The binder covers a surface of the SecDF P1 head subdomain domain-containing protein from Azorhizobium oxalatiphilum where two exposed strand edges flank a patch of hydrophobic side chains, with polar and charged loops around the rim. Every structure here is predicted, and every statement about binding is inferred from those models rather than measured.

Target sequence: MILPGLLCALTLMTAPARADTVSLAAAKAVALKDPYSGRPAVTVQLTAESRHDLAALTQAHVGGQVEVRVRGRVLVTLAVRDPITSGTFSVAGLSPEEAETLAAELGAGALIEVKTLPPGH

Starting minibinder, 89 residues: RREVYMFVGSEKDQRVFFEILREARERGLSEEEIIRELARRFGVDVEEVRAEYRRARAEALRTGVASVVVAFRRPDGSEVQWLFVFPEQ

This is the structural model for those sequences.
């Protein structure tokens, strides 16, 4: 007794995962001094909607990678081991100029873009 | 650029995390000492933290991505998420 049809059904997955991007709005962005490096960090509080969007994106892409960008600049590339469910995070290790620029951009309404990366580099 | 890192969590948890990193730099703590201090301060099992560190390091080596986000749940039901950053070289 053989189940060749079951194997064929498993091979009929029709769509590979696509790269996705979400745009996140900061409700608050504050520059502070990172006590580890002595360099500035920017603490970001997302809007409730953006917290939800980030959690949904990272939930859908656990095991993948995401790029975090503002104004076209990549801030960090992350491997996602777990969904990111917090609405608050800090970007640390910045130069004084980078932190001032980032905090000003977010305070002026610039969006944080989180982009999933395709598998298989 | 690979020295840029992100920590997710409440402002209170972020302050504790940064205090541990500052102490680690000032006292020259080893990775094991940092792992133990993270586990102690956040109330997470040290064996779980060490295991996730190992997985994060293996992921970084496999993918070339230096940063990995890992979540831990405290006994009170709250969550802390850490970013492990592995410098190139």
């Amino acid at each position: 007794m053989i189940l060749p049809g079951l194997l064929c059904a498993l091979t009929l997955m029709t769509a590979p995962a696509r790269a996705d991007t979400v745009s996140l709005a900061a409700a608050k962005a504050v520059a502070l001094k990172d006590p580890y490096s002595g360099r500035p960090a920017v603490t970001v509080q997302l809007t409730a909607e953006s917290r939800h969007d980030l959690a949904a994106l990272t939930q859908a892409h656990v095991g993948g990678q995401v790029e975090v960008r503002v104004r076209g600049r990549v801030l960090v590339t992350l491997a996602v081991r777990d969904p990111i469910t917090s609405g608050t995070f800090s970007v640390a290790g910045l130069s004084p100029e980078e932190a001032e620029t980032l905090a000003a951009e977010l305070g002026a309404g610039a969006l944080i873009e989180v982009k999933t990366l395709p598998p298989g580099h | 650029r690979r020295e840029v890192y992100m920590f997710v969590g409440s402002e209170k948890d972020q302050r504790v995390f940064f205090e541990i990193l500052r102490e680690a730099r000032e006292r020259g703590l080893s990775e094991e000492e940092i792992i133990r201090e993270l586990a102690r301060r956040f109330g997470v099992d040290v064996e779980e933290v060490r295991a996730e560190y190992r997985r994060a390091r293996a992921e970084a080596l496999r993918t070339g991505v230096a940063s990995v986000v890992v979540a831990f749940r405290r006994p009170d039901g709250s969550e802390v998420q850490w970013l492990f950053v592995f410098p190139e070289q």

The binder's first strand pairs with the backbone of target S90 and A92, and its second strand with that of target A79 and R81. Between these edges, binder side chains meet target L78, I84 and F89. The binder's first helix lies against target D34 to Y36, and its third helix passes target R81.

The first variant combines F42L and S67Q, and its predicted affinity is much higher than that of the starting design. Binder position 42, in the second helix, has no lasting target contact with either side chain. In the second strand, glutamine 67 rests on target L78 and pairs with the A79 backbone, as serine did. Elsewhere, binder E59 gains contact with target R81, and binder Q81 with target I84 and S86, while binder Y5 and G9 lose hydrogen bonds. Neither mutation can be credited alone, and both pass into the current lead.

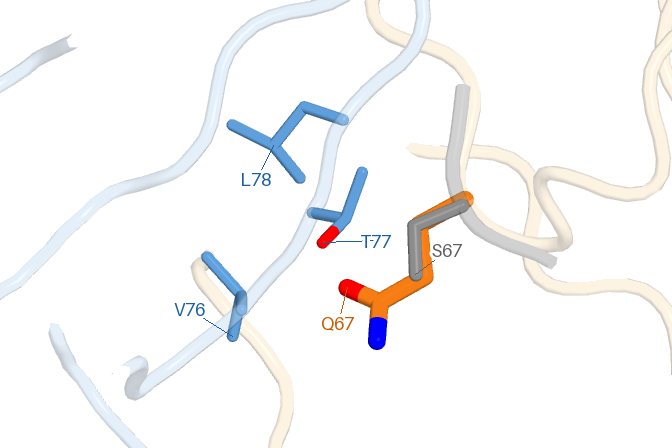
S67Q beside target V76, T77 and L78, with the old side chain in gray, the new one in orange and target residues in blue. Here and below, any dashes link polar atoms that lie close in one sampled model; only those that persist from model to model count as bonds in the text.

V69R leaves predicted affinity about the same and is not retained. Like valine, this second-strand arginine lies against target L78 and I84 and pairs with A79 and R81, although the backbone bond to target D82 is lost. Its aliphatic stem may stand in for valine.

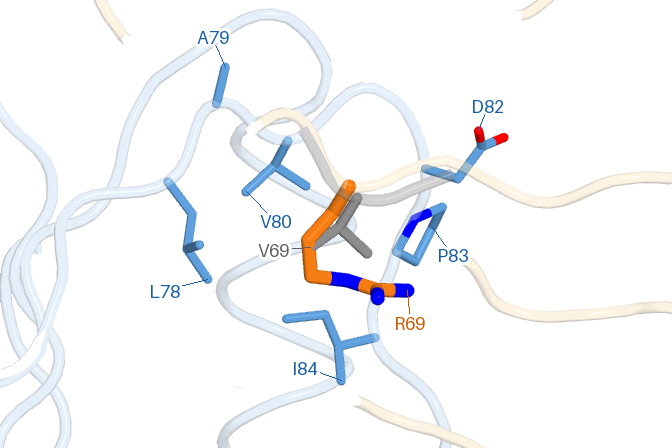
V69R with target L78, A79, D82 and I84.

Q67E is predicted to impair binding severely. Glutamate keeps the contacts with target L78 and A79 and adds V76, so lost packing does not explain the result. The two side chains are nearly the same shape, which suggests a cost for placing negative charge against hydrophobic residues.

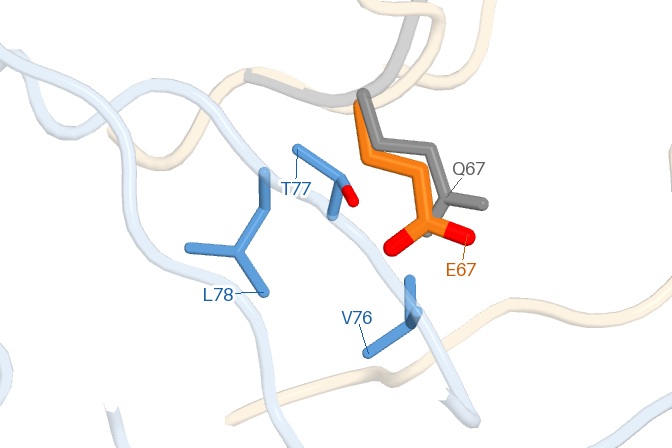
Q67E next to target V76, T77 and L78.

With V4M and Y5L, predicted affinity is much lower. Binder position 4, just before the first strand, moves from target L94 to R39. Position 5 loses its packing and backbone pairing with target A92 and only grazes D34, while binder M6 leaves target V68, V76 and L78. This end of the strand appears to peel away, though either mutation could be responsible.

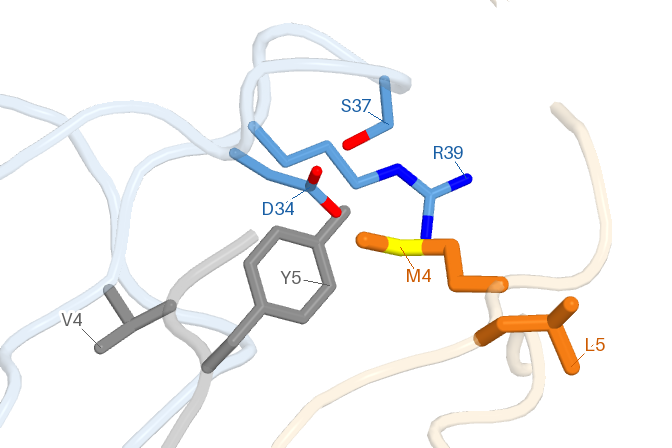
V4M and Y5L near target D34, S37 and R39, with the old binder laid onto the new pose.

E52L makes no appreciable difference to predicted binding, and the current lead stands. The third-helix glutamate forms a salt bridge with target R81 but also sits near negatively charged target D82. Leucine has neither interaction, so the lost attraction and lost repulsion may offset each other.

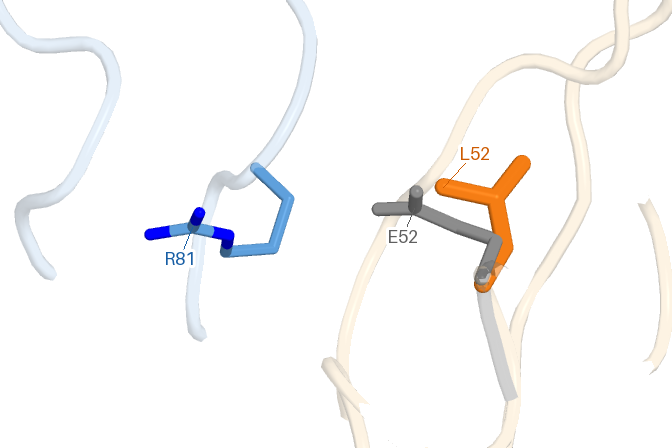
E52L and target R81.

For E59N, predicted affinity is far lower. Further along the same helix, glutamate lies against target R81 and forms a salt bridge with it, whereas the shorter, neutral asparagine merely brushes target A79. Losing that interaction plausibly accounts for the drop in this particular background.

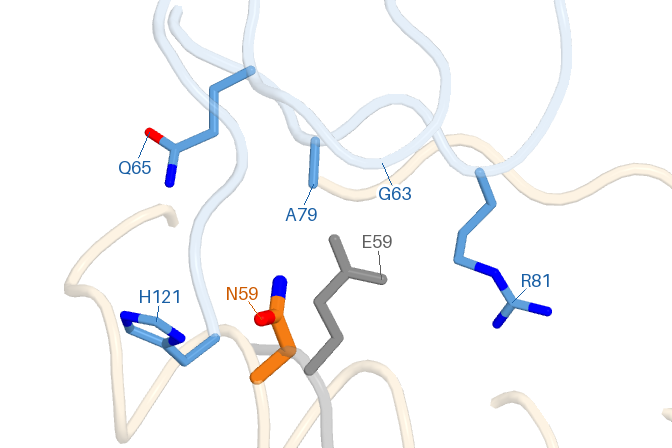
E59N with target G63, Q65, A79 and R81.

Together, R2L and Y5F are predicted to impair binding greatly. Leucine at binder loop position 2 removes a salt bridge with target E98, along with a like-charge approach to target R39. Phenylalanine 5 touches target D34, A41, S90 and A92 but lacks tyrosine's backbone pairing with A92. The binder shifts, and its V4 and M6 lose hydrophobic contacts. The mutations cannot be separated, but the disturbed strand end resembles that of V4M with Y5L.

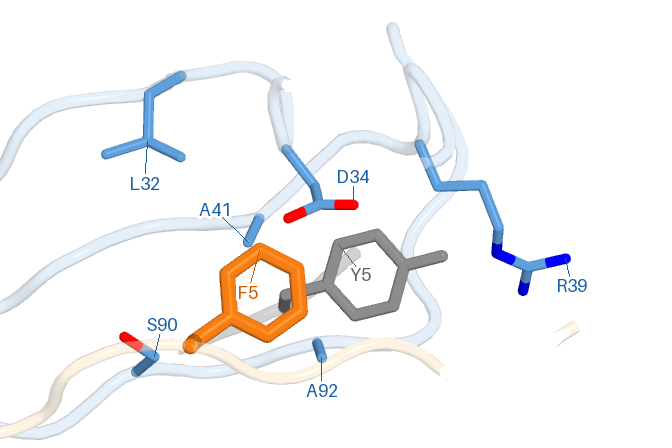
Y5F near target D34, A41, S90 and A92, with the old binder superposed on the new pose.

V4I is predicted to improve binding and joins the current lead. Isoleucine contacts target L94, as valine does. It keeps the β-branched shape and adds a carbon, which may fill this hydrophobic site more completely.

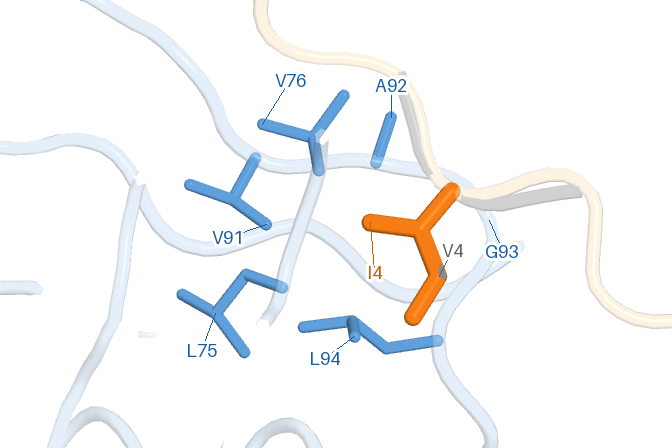
V4I among target L75, V76, A92 and L94.

The variant E23W has essentially unchanged predicted affinity and is not carried forward. Neither side chain at this first-helix position holds a contact with the target, so the added aromatic surface apparently goes unused.

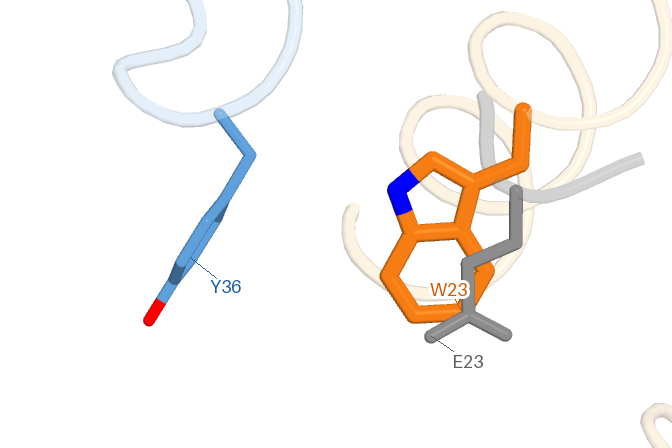
E23W and target Y36.

With V8F, predicted affinity is higher, and this variant becomes the current lead. In the first strand, valine contacts target I84, S86 and F89. Phenylalanine keeps I84 and F89, gives up S86 and reaches target L54, suggesting that the ring extends deeper into the hydrophobic patch.

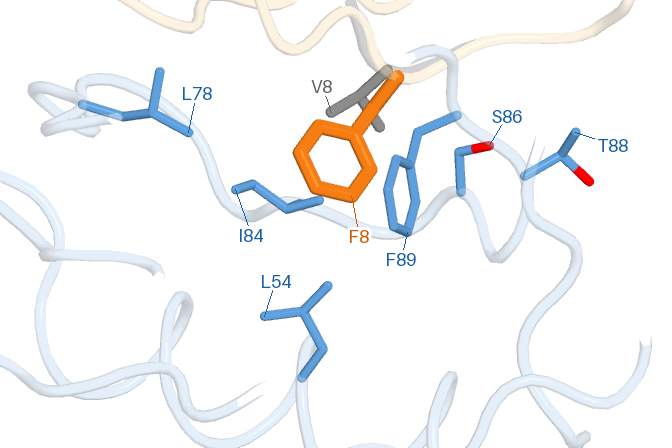
V8F among target L54, I84, S86 and F89.

Combining F8M and F18L gives much lower predicted affinity. Binder methionine 8 retains target I84 and F89 but loses L54. In the first helix, leucine 18 keeps target D34 but loses S90 and A92. Both mutations exchange a ring for an aliphatic chain that covers less of the target, and either could contribute.

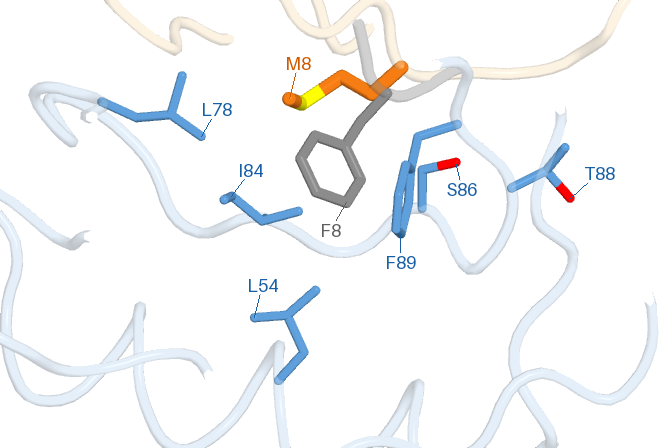
F8M with target L54, I84 and F89.

F8R with R73N is predicted to impair binding sharply. Binder arginine 8 touches target I84 and S86 but no longer L54 or F89, while position 73, in the second strand, has no persistent contact before or after. A charge at a hydrophobic site is the likelier cause, although this variant does not isolate it.

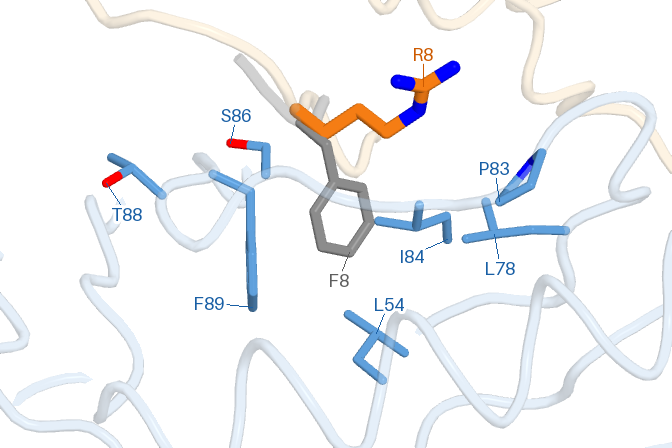
F8R with target L54, I84, S86 and F89.

E19D is neutral for predicted binding and is not kept. The shorter first-helix side chain loses contact with target Y36, as does binder R15, but binder R22 now lies against that ring and may compensate.

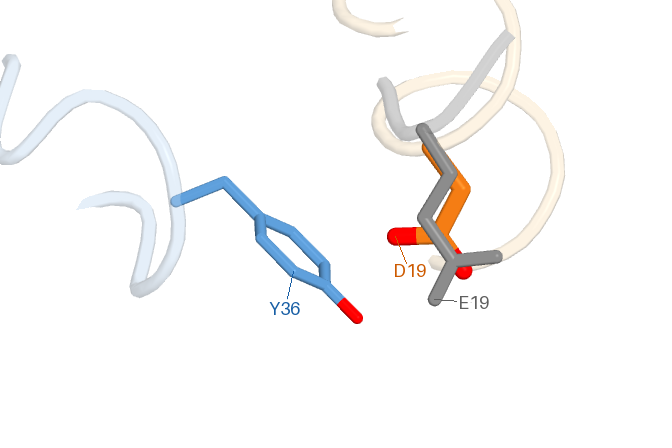
E19D and target Y36.

When E26R accompanies V68Y, predicted affinity is lower. Binder position 26, in the first helix, makes no stable target contact in either form. Tyrosine 68, in the second strand, keeps valine's contacts with target A79 and R81, but binder R55 loses target R81, and binder V65 loses target T77 and L78. The bulky ring may displace its neighbors.

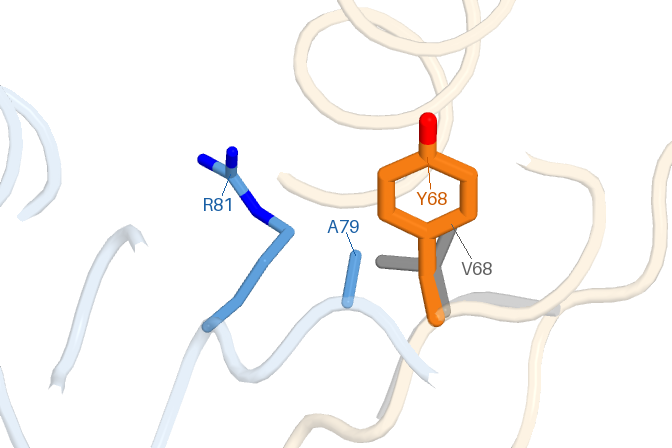
V68Y beside target A79 and R81.

V68L on its own is predicted to impair binding. Leucine also contacts target A79 and R81, and binder R55 again parts from target R81. Both replacements are consistent with a site that suits a compact, β-branched residue, a shape that also favors strands.

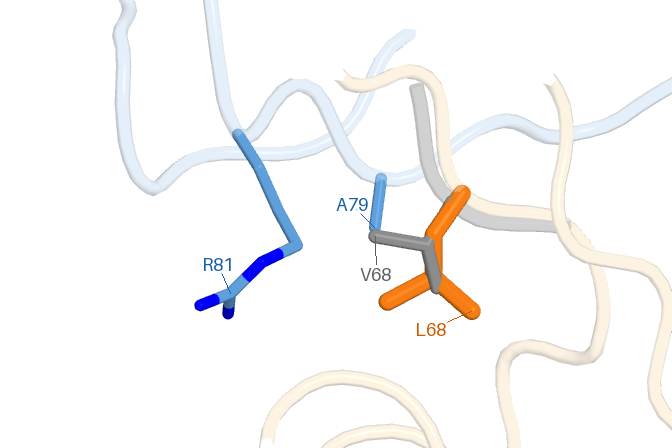
V68L beside target A79 and R81.

The pair G9M and Q81I lowers predicted affinity. Binder glycine 9, in the loop after the first strand, hydrogen-bonds through its backbone to target S86 and T88, and methionine does not. In the third strand, binder isoleucine 81 lies along target I84 to S86 but cannot make glutamine's hydrogen bonds to the target backbone at P83 and S86. Binder F8 also loses target L54. Either mutation could be loosening the fit around this target loop.

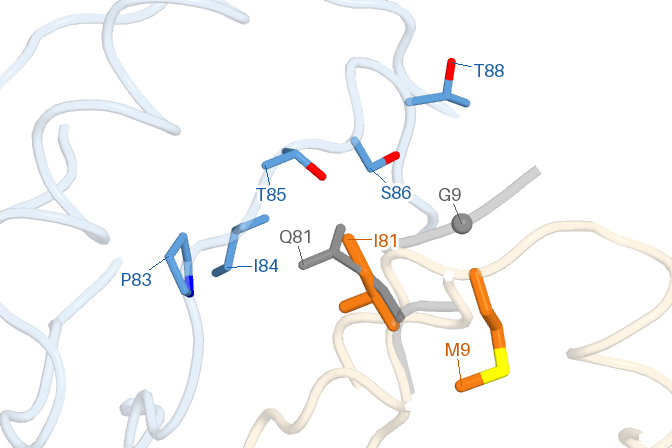
Q81I and G9M near target P83, I84, T85, S86 and T88.

F7L and E19K together leave predicted binding much as it was, so the current lead is unchanged. Binder leucine 7 preserves the first-strand pairing with target S90 and adds contact with A92, although binder M6 and F8 lose some packing, including that with target L54. Binder position 19 touches target Y36 with either charge, suggesting that charge matters little there.

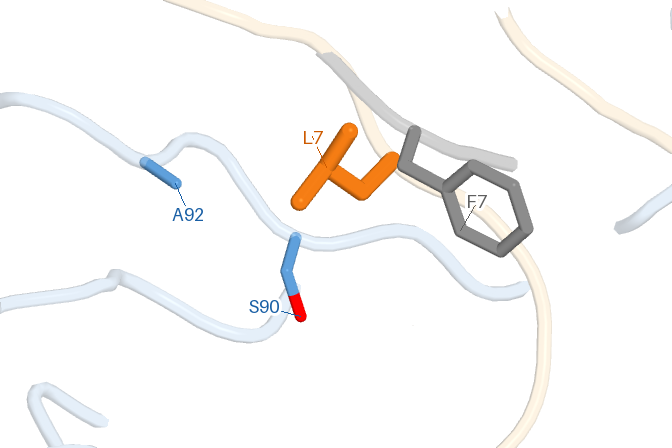
F7L next to target S90 and A92.

With F18Y and V69Q, predicted affinity is about equal to the current lead's, and neither is adopted. Binder tyrosine 18 leaves target D34 but keeps a ring against S90 and A92 and hydrogen-bonds to S90. Binder glutamine 69 loses target L78 while retaining I84 and the backbone pairing. As with arginine, the backbone seems to matter more here than the side chain.

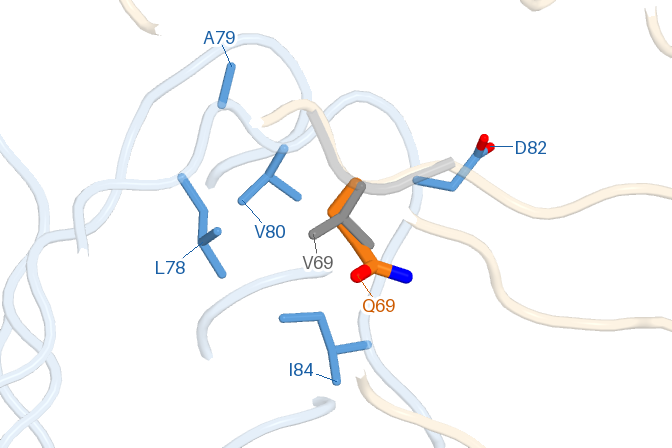
V69Q with target L78, A79, D82 and I84.

E59S combined with A71I is predicted to improve binding, and both are carried forward. By this stage binder E59 only skims target R81 and nearby residues, and serine sits against R81. There is thus no steady salt bridge to lose, which may explain the contrast with E59N. In the second strand, isoleucine 71 keeps alanine's packing and backbone hydrogen bond with target D82. Binder F8 gains target S86 and binder Q81 bonds to target T85, but the contacts do not reveal which mutation is responsible.

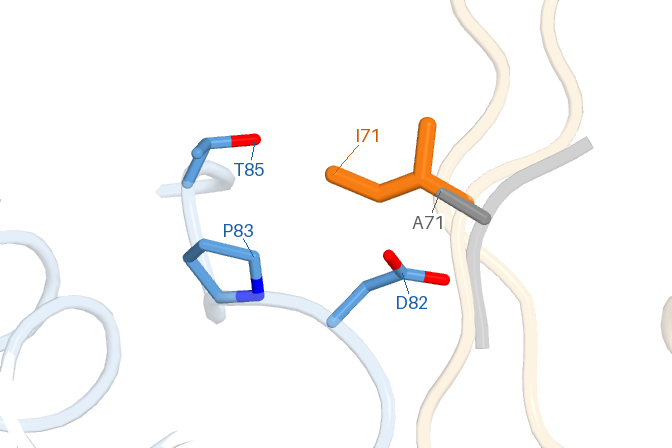
A71I beside target D82, P83 and T85.

This variant is the best design overall. It carries V4I, V8F, F42L, E59S, S67Q and A71I, and its predicted affinity is much higher than that of the starting design, with a confidently modelled interface.

Final sequence: RREIYMFFGSEKDQRVFFEILREARERGLSEEEIIRELARRLGVDVEEVRAEYRRARASALRTGVAQVVVIFRRPDGSEVQWLFVFPEQ

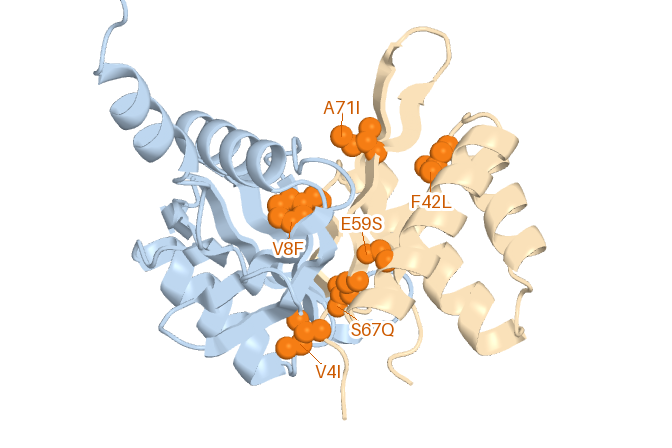
The final complex, with the target in pale blue, the binder in pale orange and side chains that differ from the start as orange spheres.

The predictions favor a binder that pairs with both target strand edges: binder positions 5, 7 and 9 with target A92, S90 and T88, and binder positions 67, 69 and 71 with target A79 to D82. Among binder side chains, single mutations support isoleucine at 4 against target L94, phenylalanine at 8 against target L54, I84 and F89, an uncharged residue such as glutamine at 67, and a compact valine at 68. Paired mutations suggest, less firmly, keeping binder R2 near target E98, tyrosine at 5, glycine at 9, an aromatic ring at 18 and a hydrogen-bonding glutamine at 81. Binder S59 and I71 are favored as a pair, and L42 alongside Q67.

Binder positions 7, 19, 23, 52 and 69 tolerate the replacements tried without predicted gain. The models disfavor negative charge at 67, extra bulk at 68 and asparagine at 59 in place of a salt bridge to target R81, as well as variants that remove the ring at 8 or unpair the first strand from target A92.